# Fitting a helical minibinder to a CheW-like domain

A protein surface that mixes exposed backbone, nonpolar side chains and acidic groups poses a chemical problem. A binder must replace the water it displaces with well-aimed hydrogen bonds, fit the nonpolar patches and suit the local charge. Here that surface belonged to a CheW-like domain-containing protein from Ignavibacteria, and the binder was a 72-residue minibinder. All structures and binding effects were computed, and none was tested by experiment.

Target sequence: MSDSCANLDLFSGLVVYYLDDKLFCVNIDDVFAIVNPADYPKNFSHFYLINSNVEIENVAISVIDLYSLFKLKRHKITSTSRIISLEIEEHAIGFLVDKVEEVITLNPGMRNDFKFIEYKNEKFLAGKVKYHDAVFYLPNFKKIVNESIDHY

Starting binder: RERVFELLAALIHFMREMMGDGRPDAEEAREAIRAGWRRYRSLRRQPLTREQKEFLAQLLKLIIRFDQRRRR

The binder met the target through its second and third helices. Each variant carried one or more swaps in the binder and was compared with the parent, the best design up to that point.

## Arg44Glu and Lys61Ser

Arg44, on helix 2, lay against target Asp29 and hydrogen-bonded to its backbone. Lys61, on helix 3, rested on target Val103. The variant came out far behind in the prediction, with no reliable binding arrangement. Glutamate beside an aspartate probably brought repulsion, while serine may have been too short to cover the valine.

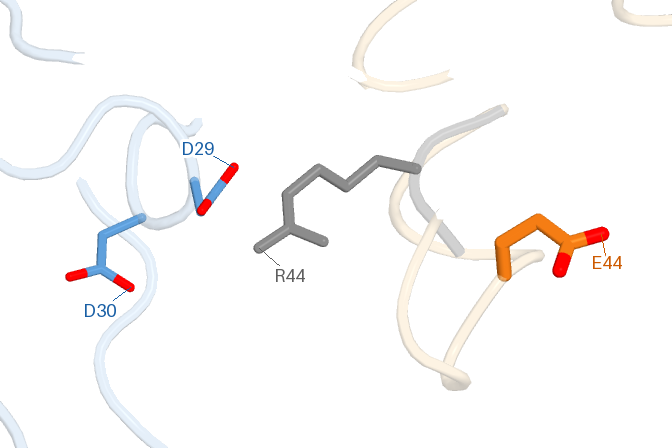
Arg44Glu laid onto the parent's pose near target Asp29 and Asp30, with the old side chain gray, the new one orange and target residues blue. Only one of the repeated predictions is pictured each time, with dashes for its possible hydrogen bonds; the text counts only contacts that most of the models share.

## Ile64Ala and Arg70Lys

Ile64 sat against target Ile34 and Val100, and Arg70 formed a salt bridge with target Asp39. By the model, this pair was much less likely to bind, and its placement was uncertain. Lysine kept the charge, so suspicion falls on alanine leaving a nonpolar gap, though neither swap was tried alone.

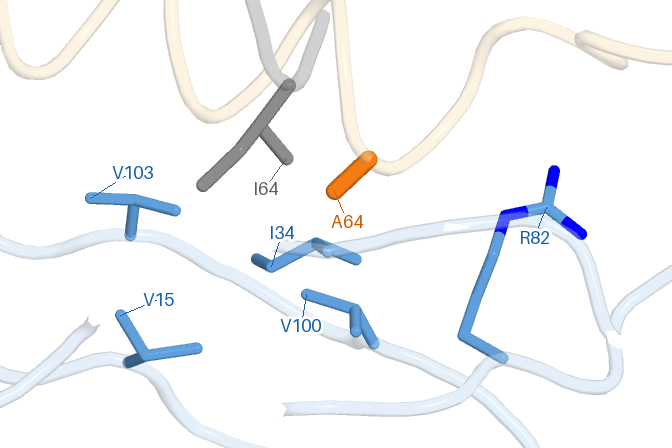
Ile64Ala with target Ile34, Val100 and Val103.

## Arg38Tyr, Arg44Asn, Glu54Tyr and Asp67Thr

Arg38 and Asp67 made salt bridges with target Glu57 and Arg82, respectively. Arg44 bonded to the target's Asp29 backbone, and Glu54 grazed its Asn107 and Pro108. The swaps were predicted to diminish binding sharply. No dependable complex emerged, plausibly because neutral side chains could not sustain the charge pairing.

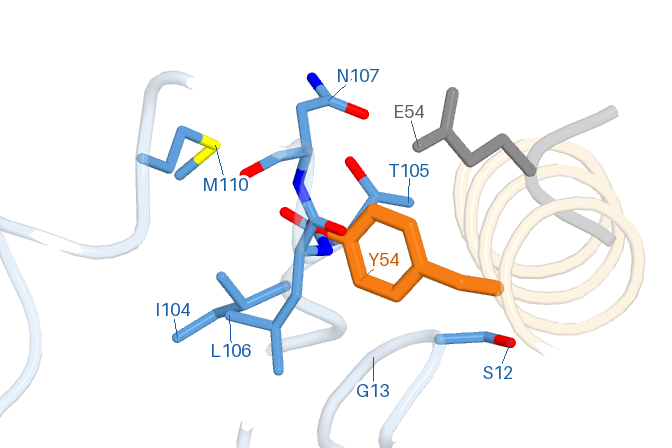
Glu54Tyr laid onto the parent's pose near target Thr105, Leu106 and Asn107.

## Arg38Asn and Gln68Leu

Arg38 paired with target Glu57, while Gln68 hydrogen-bonded to the backbone of target Val100. This variant fell far behind in the prediction and could not be placed with confidence. Asparagine lacks arginine's reach and charge, and leucine's side chain cannot hydrogen-bond, so either loss could have mattered.

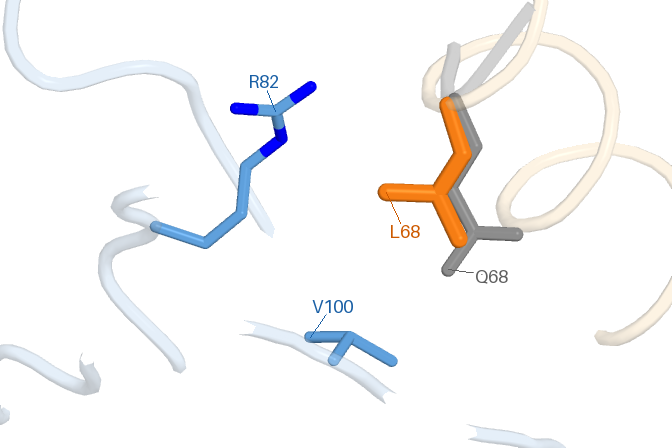
Gln68Leu with target Arg82 and Val100.

## Ala57Gln and Gln68Arg

Binder Ala57 lightly touched target Ile28 and Thr105, and Gln68 held the target's Val100 backbone. The model rated the variant less likely to bind and left its position unresolved. Glutamine may have crowded a tight spot, or the new arginine may have been repelled by target Arg82.

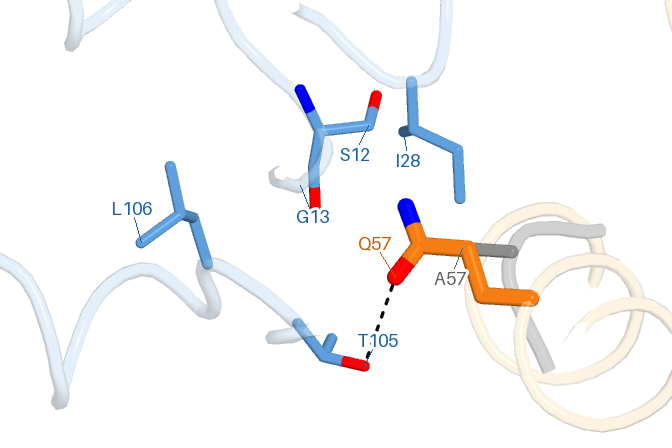
Ala57Gln with target Ser12, Ile28 and Thr105.

## Arg34Asn, Arg38Thr, Tyr40Lys and Arg72Leu

Arg34 and Arg38 both paired with target Glu57, and Tyr40 bonded to the target's Ile28 backbone. Arg72, at the binder's end, brushed target Asn36, Ala38 and Ser79. Predicted binding diminished greatly, and no clear docking remained. Taking positive partners from Glu57 and replacing the tyrosine were both plausible costs.

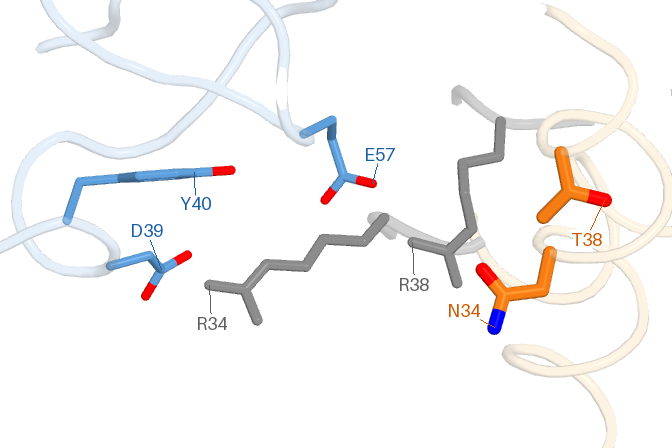
Arg34Asn and Arg38Thr laid onto the parent's pose near target Asp39, Tyr40 and Glu57.

## Leu43Val, Arg44Lys, Glu54Ser and Leu59Phe

Neither Leu43 nor Leu59 had a steady target contact. Arg44 engaged target Asp29, and Glu54 skimmed target Asn107 and Pro108. The variant came out ahead in the prediction and became the parent.

Lys44 bonded to the backbones of target Asp29 and Val31, Ser54 gained a hydrogen bond to target Asn107, and Val43 and Phe59 still lacked steady contacts. Lysine's compact charged tip may have fitted between backbone carbonyls, while serine offered a short polar link. The credit could not be divided among the swaps.

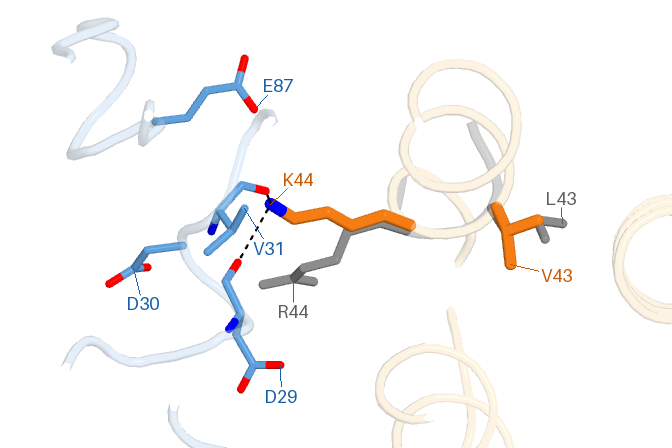
Arg44Lys and Leu43Val with target Asp29, Asp30, Val31 and Glu87.

## Tyr40Phe

In this parent, Tyr40 hydrogen-bonded to the backbones of target Ile28 and Val31. Phenylalanine made the binder far less likely to bind, by the model, and no trustworthy pose was found. Because the ring remained and only the hydroxyl was removed, the result strongly suggested that this group anchored the binder to the target backbone.

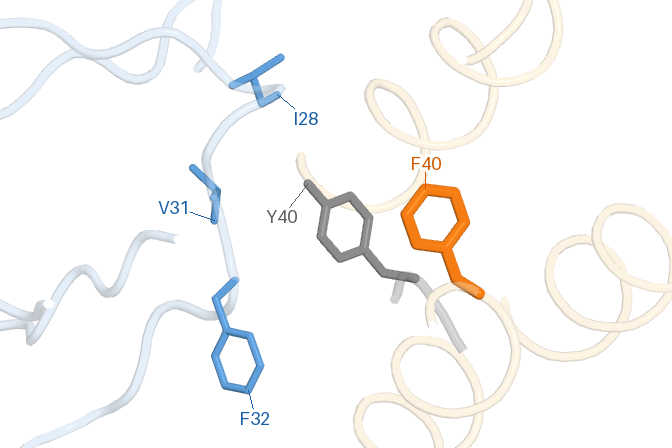
Tyr40Phe laid onto the parent's pose near target Ile28, Val31 and Phe32.

## Leu60Ala

Leu60, on helix 3, leaned against target Ile28 and Val31. The swap was predicted to boost binding and was carried forward.

Ala60 kept only the Ile28 contact. Elsewhere, binder Arg45 gained a salt bridge with target Glu87, while Tyr40 lost its bond to target Val31. The smaller side chain may have let the helices settle differently, a benefit that could outweigh some lost nonpolar contact.

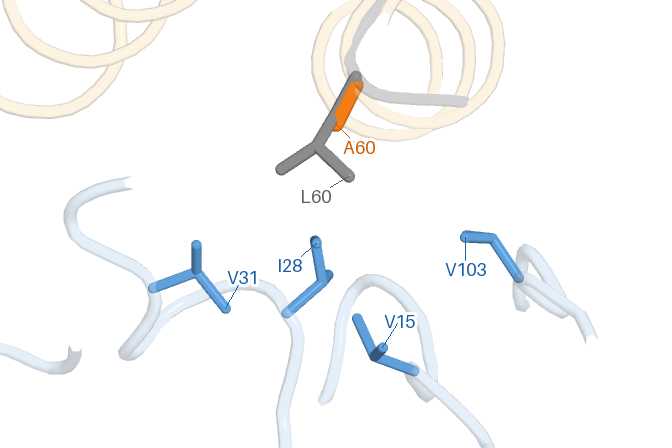
Leu60Ala with target Val15, Ile28, Val31 and Val103.

## Ile33Trp, Tyr40Phe, Lys44Glu and Arg50Lys

Ile33 grazed target Ile34, and Tyr40 bonded to the target's Ile28 backbone. Lys44 held the backbones of target Asp29 and Val31 and paired with Glu87. Arg50 bonded to the target's Asp9 backbone and touched its Pro108. The prediction put this variant far behind, without a settled pose. Tyr40Phe had already been costly alone, and Glu44 probably added repulsion from the target's acids.

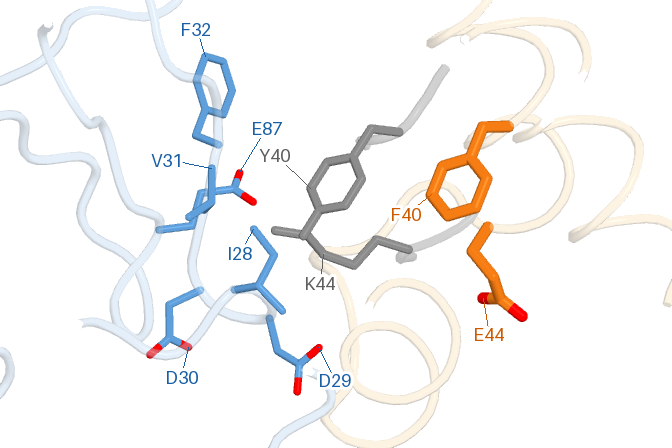
Lys44Glu and Tyr40Phe laid onto the parent's pose near target Ile28, Asp29, Val31 and Glu87.

## Tyr40Leu and Asp67Gly

Tyr40 bonded to the target's Ile28 backbone, and Asp67 paired with its Arg82. Binding became much less likely in the model, which gave no firm placement. Both side-chain interactions were chemically impossible after the swaps, and glycine may also have loosened helix 3.

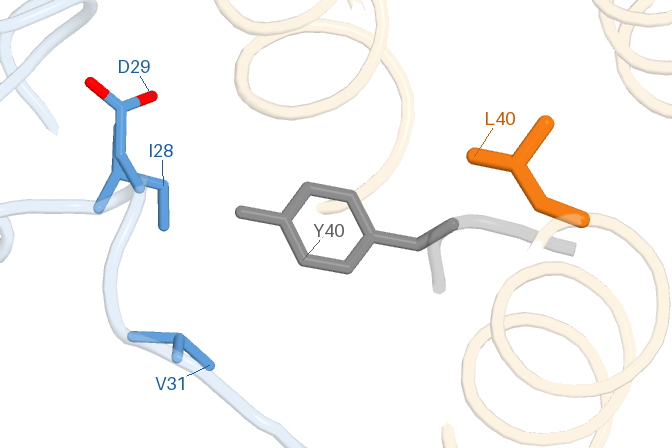
Tyr40Leu laid onto the parent's pose near target Ile28, Asp29 and Val31.

## Arg30Tyr, Arg38His, Ser54Asn and Gln68Ala

Arg30 and Arg38 paired with target Asp39 and Glu57, respectively. Ser54 bonded to target Asn107, and Gln68 to the target's Val100 backbone. Together the swaps greatly diminished predicted binding and left the complex ill-defined. Tyrosine and the mostly neutral histidine were probably poor partners for acids, and alanine could not replace glutamine's amide.

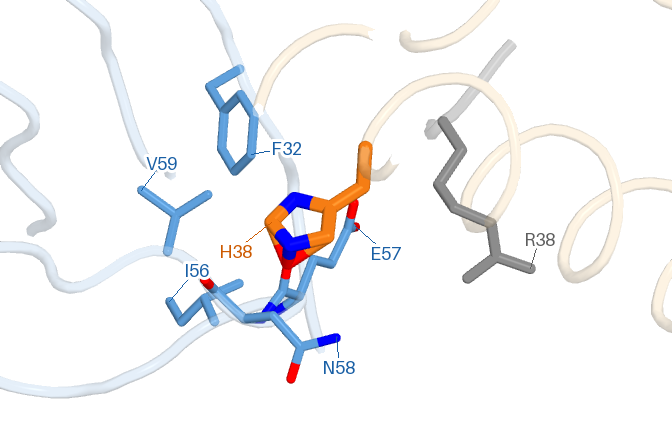
Arg38His with target Phe32, Ile56 and Glu57.

## Arg38Asn and Arg41Thr

Arg38 paired with target Glu57, while Arg41 lay along target Phe32 and bonded to its backbone. The variant finished far behind in the prediction, its docking uncertain. These arginines offered long nonpolar stems as well as charged tips, and the short replacements probably could not span the same distance.

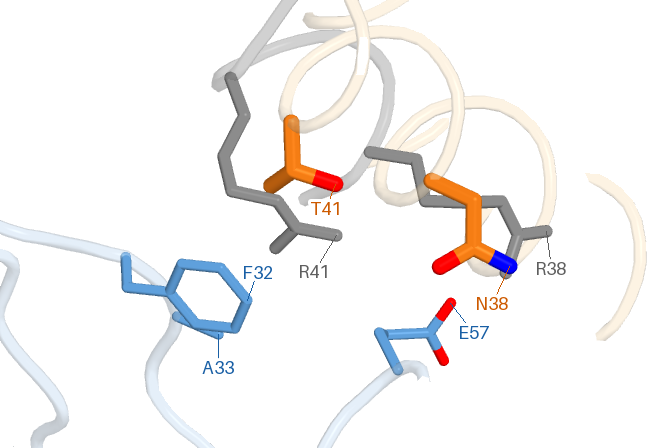
Arg41Thr and Arg38Asn laid onto the parent's pose near target Phe32, Ala33 and Glu57.

## Arg50Glu

Arg50, early in helix 3, bonded to the backbone of target Asp9 and rested against target Pro108. This swap alone was predicted to diminish binding severely, and the model found no convincing pose. Glutamate cannot donate a hydrogen bond to a backbone carbonyl, and Asp9 may also have repelled it.

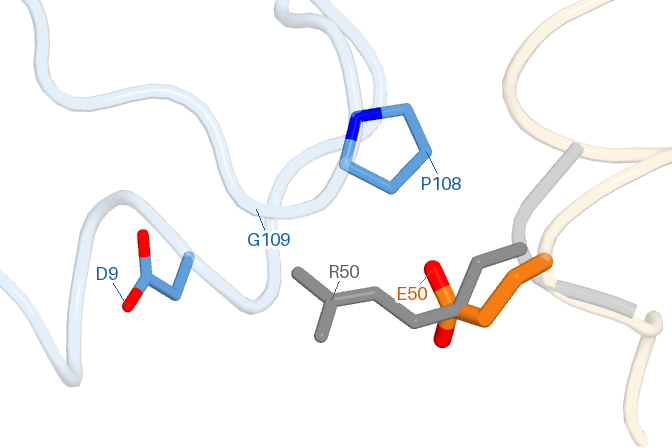
Arg50Glu with target Asp9, Pro108 and Gly109.

## Arg34Glu, Tyr40His, Arg41Ala and Arg45Lys

Arg34 lightly touched target Asp39 and Glu57, and Arg45 paired with target Glu87. Tyr40 and Arg41 bonded to the backbones of target Ile28 and Phe32, respectively. The model judged the variant far less likely to bind and could not position it reliably. An acid now faced acids, and the shorter histidine and alanine probably gave up the backbone bonds.

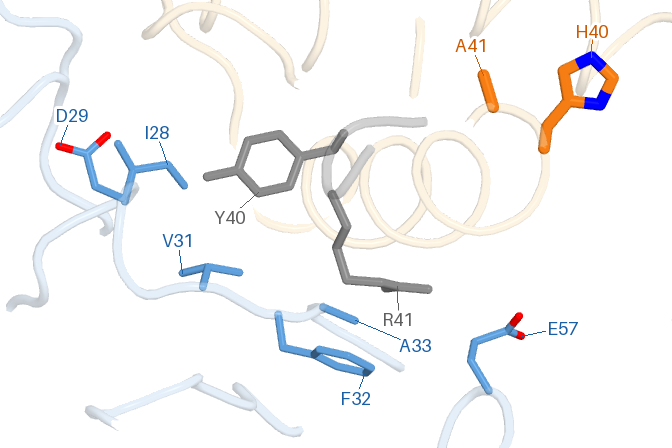
Arg41Ala and Tyr40His laid onto the parent's pose near target Ile28, Phe32 and Glu57.

## Ile64Val and Arg71Ala

Ile64 now sat against target Ile34 and Val103, while Arg71 had no steady partner. The pair came out ahead in the prediction, giving a new parent.

Val64 kept the Val103 contact, and Ala71 brushed target Ser79 and Arg82. Binder Gln68 gained a bond to the target's Glu101 backbone, while Arg50 lost touch with target Pro108. Valine may have trimmed bulk while retaining more nonpolar surface than alanine had. Removing a positive charge near Arg82 could equally have helped.

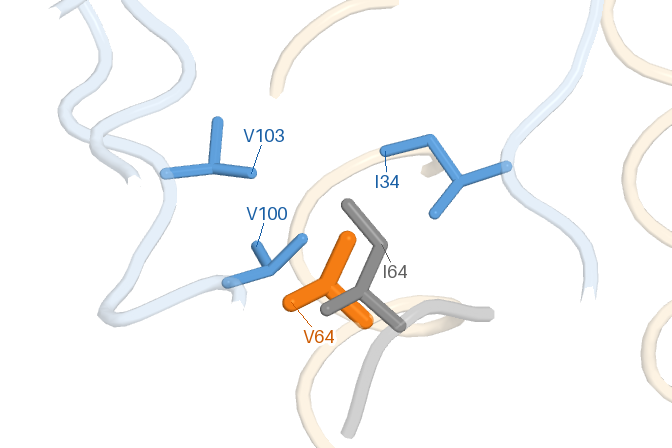
Ile64Val with target Ile34, Val100 and Val103.

## Leu7Glu

Leu7, on helix 1, made no steady contact with the target. The swap was predicted to diminish binding. Glu7 had no steady contact either, and binder Arg34 even gained a salt bridge with target Glu57, so the contacts did not explain the result. An effect on the binder's own fold was one possibility.

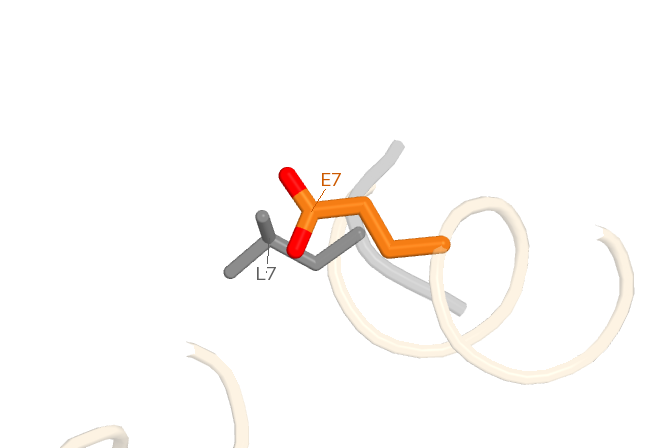
Leu7Glu, with no target residue close enough to be drawn.

## Trp37Gly and Arg45Lys

Trp37 covered target Val31, Ala33 and Ile34 and bonded to the Ile34 backbone. Arg45 paired with target Glu87. By the model, binding was much less likely, with no credible arrangement. Since lysine kept the charge, losing the broad indole ring was the likelier cause, perhaps worsened by glycine's flexibility.

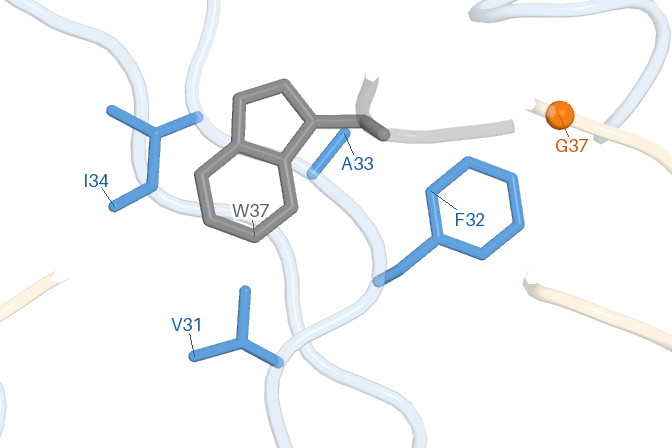
Trp37Gly laid onto the parent's pose near target Val31, Phe32, Ala33 and Ile34.

## Trp37Ala, Arg41Tyr, Arg50Thr and Lys53Ala

Trp37 covered the same patch, and Arg41 held the target's Phe32 backbone while touching its Glu57. Arg50 bonded to the target's Asp9 backbone, close to the like charge of target Arg111, and Lys53 grazed target Ser12. The variant landed far behind in the prediction, with its pose in doubt. Any relief from repulsion was probably outweighed by lost packing and backbone bonds.

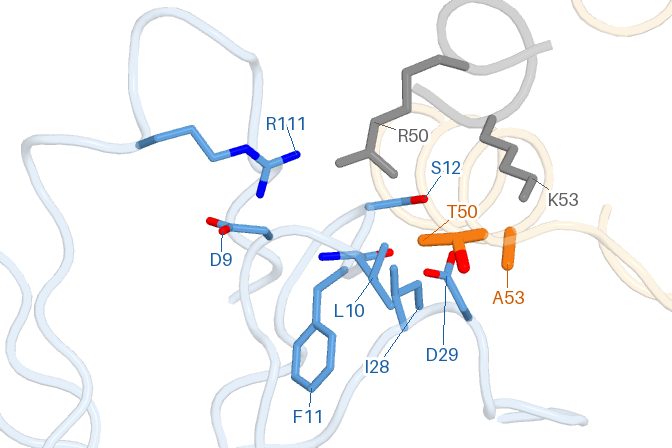
Arg50Thr and Lys53Ala laid onto the parent's pose near target Asp9, Ser12 and Arg111.

## What the target asks of a binder

The best design carried Leu43Val, Arg44Lys, Glu54Ser, Leu59Phe, Leu60Ala, Ile64Val and Arg71Ala. It came out far ahead of the start in the prediction, with a confidently modeled interface.

Final binder: RERVFELLAALIHFMREMMGDGRPDAEEAREAIRAGWRRYRSVKRQPLTREQKSFLAQFAKLIVRFDQRRAR

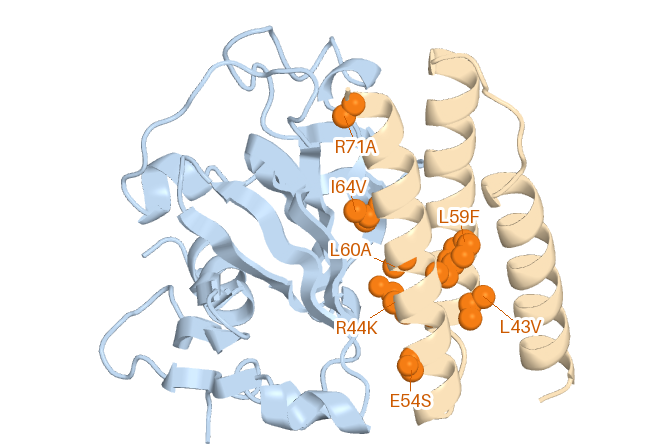
The final complex, with the target pale blue, the binder pale orange and side chains that differ from the start as orange spheres.

The predictions favored side chains that hydrogen-bond to the target's backbone. Single swaps gave the clearest support to binder Tyr40, at target Ile28, and binder Arg50, at target Asp9. Binder Trp37, Arg41 and Lys44 bonded along the target stretch from Asp29 to Ile34, where the tryptophan also covered a nonpolar patch, and Gln68 reached target Val100 and Glu101. Evidence for these came from contacts and combined swaps.

On helix 2, the predictions favored positive residues: Arg30 and Arg34 facing target Asp39, Arg38 facing Glu57, and Lys44 and Arg45 facing Glu87. Helix 3 suited modest side chains, with Ala60 against target Ile28, Val64 against target Val103 and Ser54 bonding to target Asn107. It also used Lys61 at the target's Val103 and an acid, Asp67, opposite its Arg82.

The predictions argued against removing the Tyr40 hydroxyl, placing acids at binder positions 44 or 50, and shrinking Trp37 or the arginines that reach the target. Even away from the interface, replacing a nonpolar residue such as binder Leu7 with a charged one could carry a predicted cost.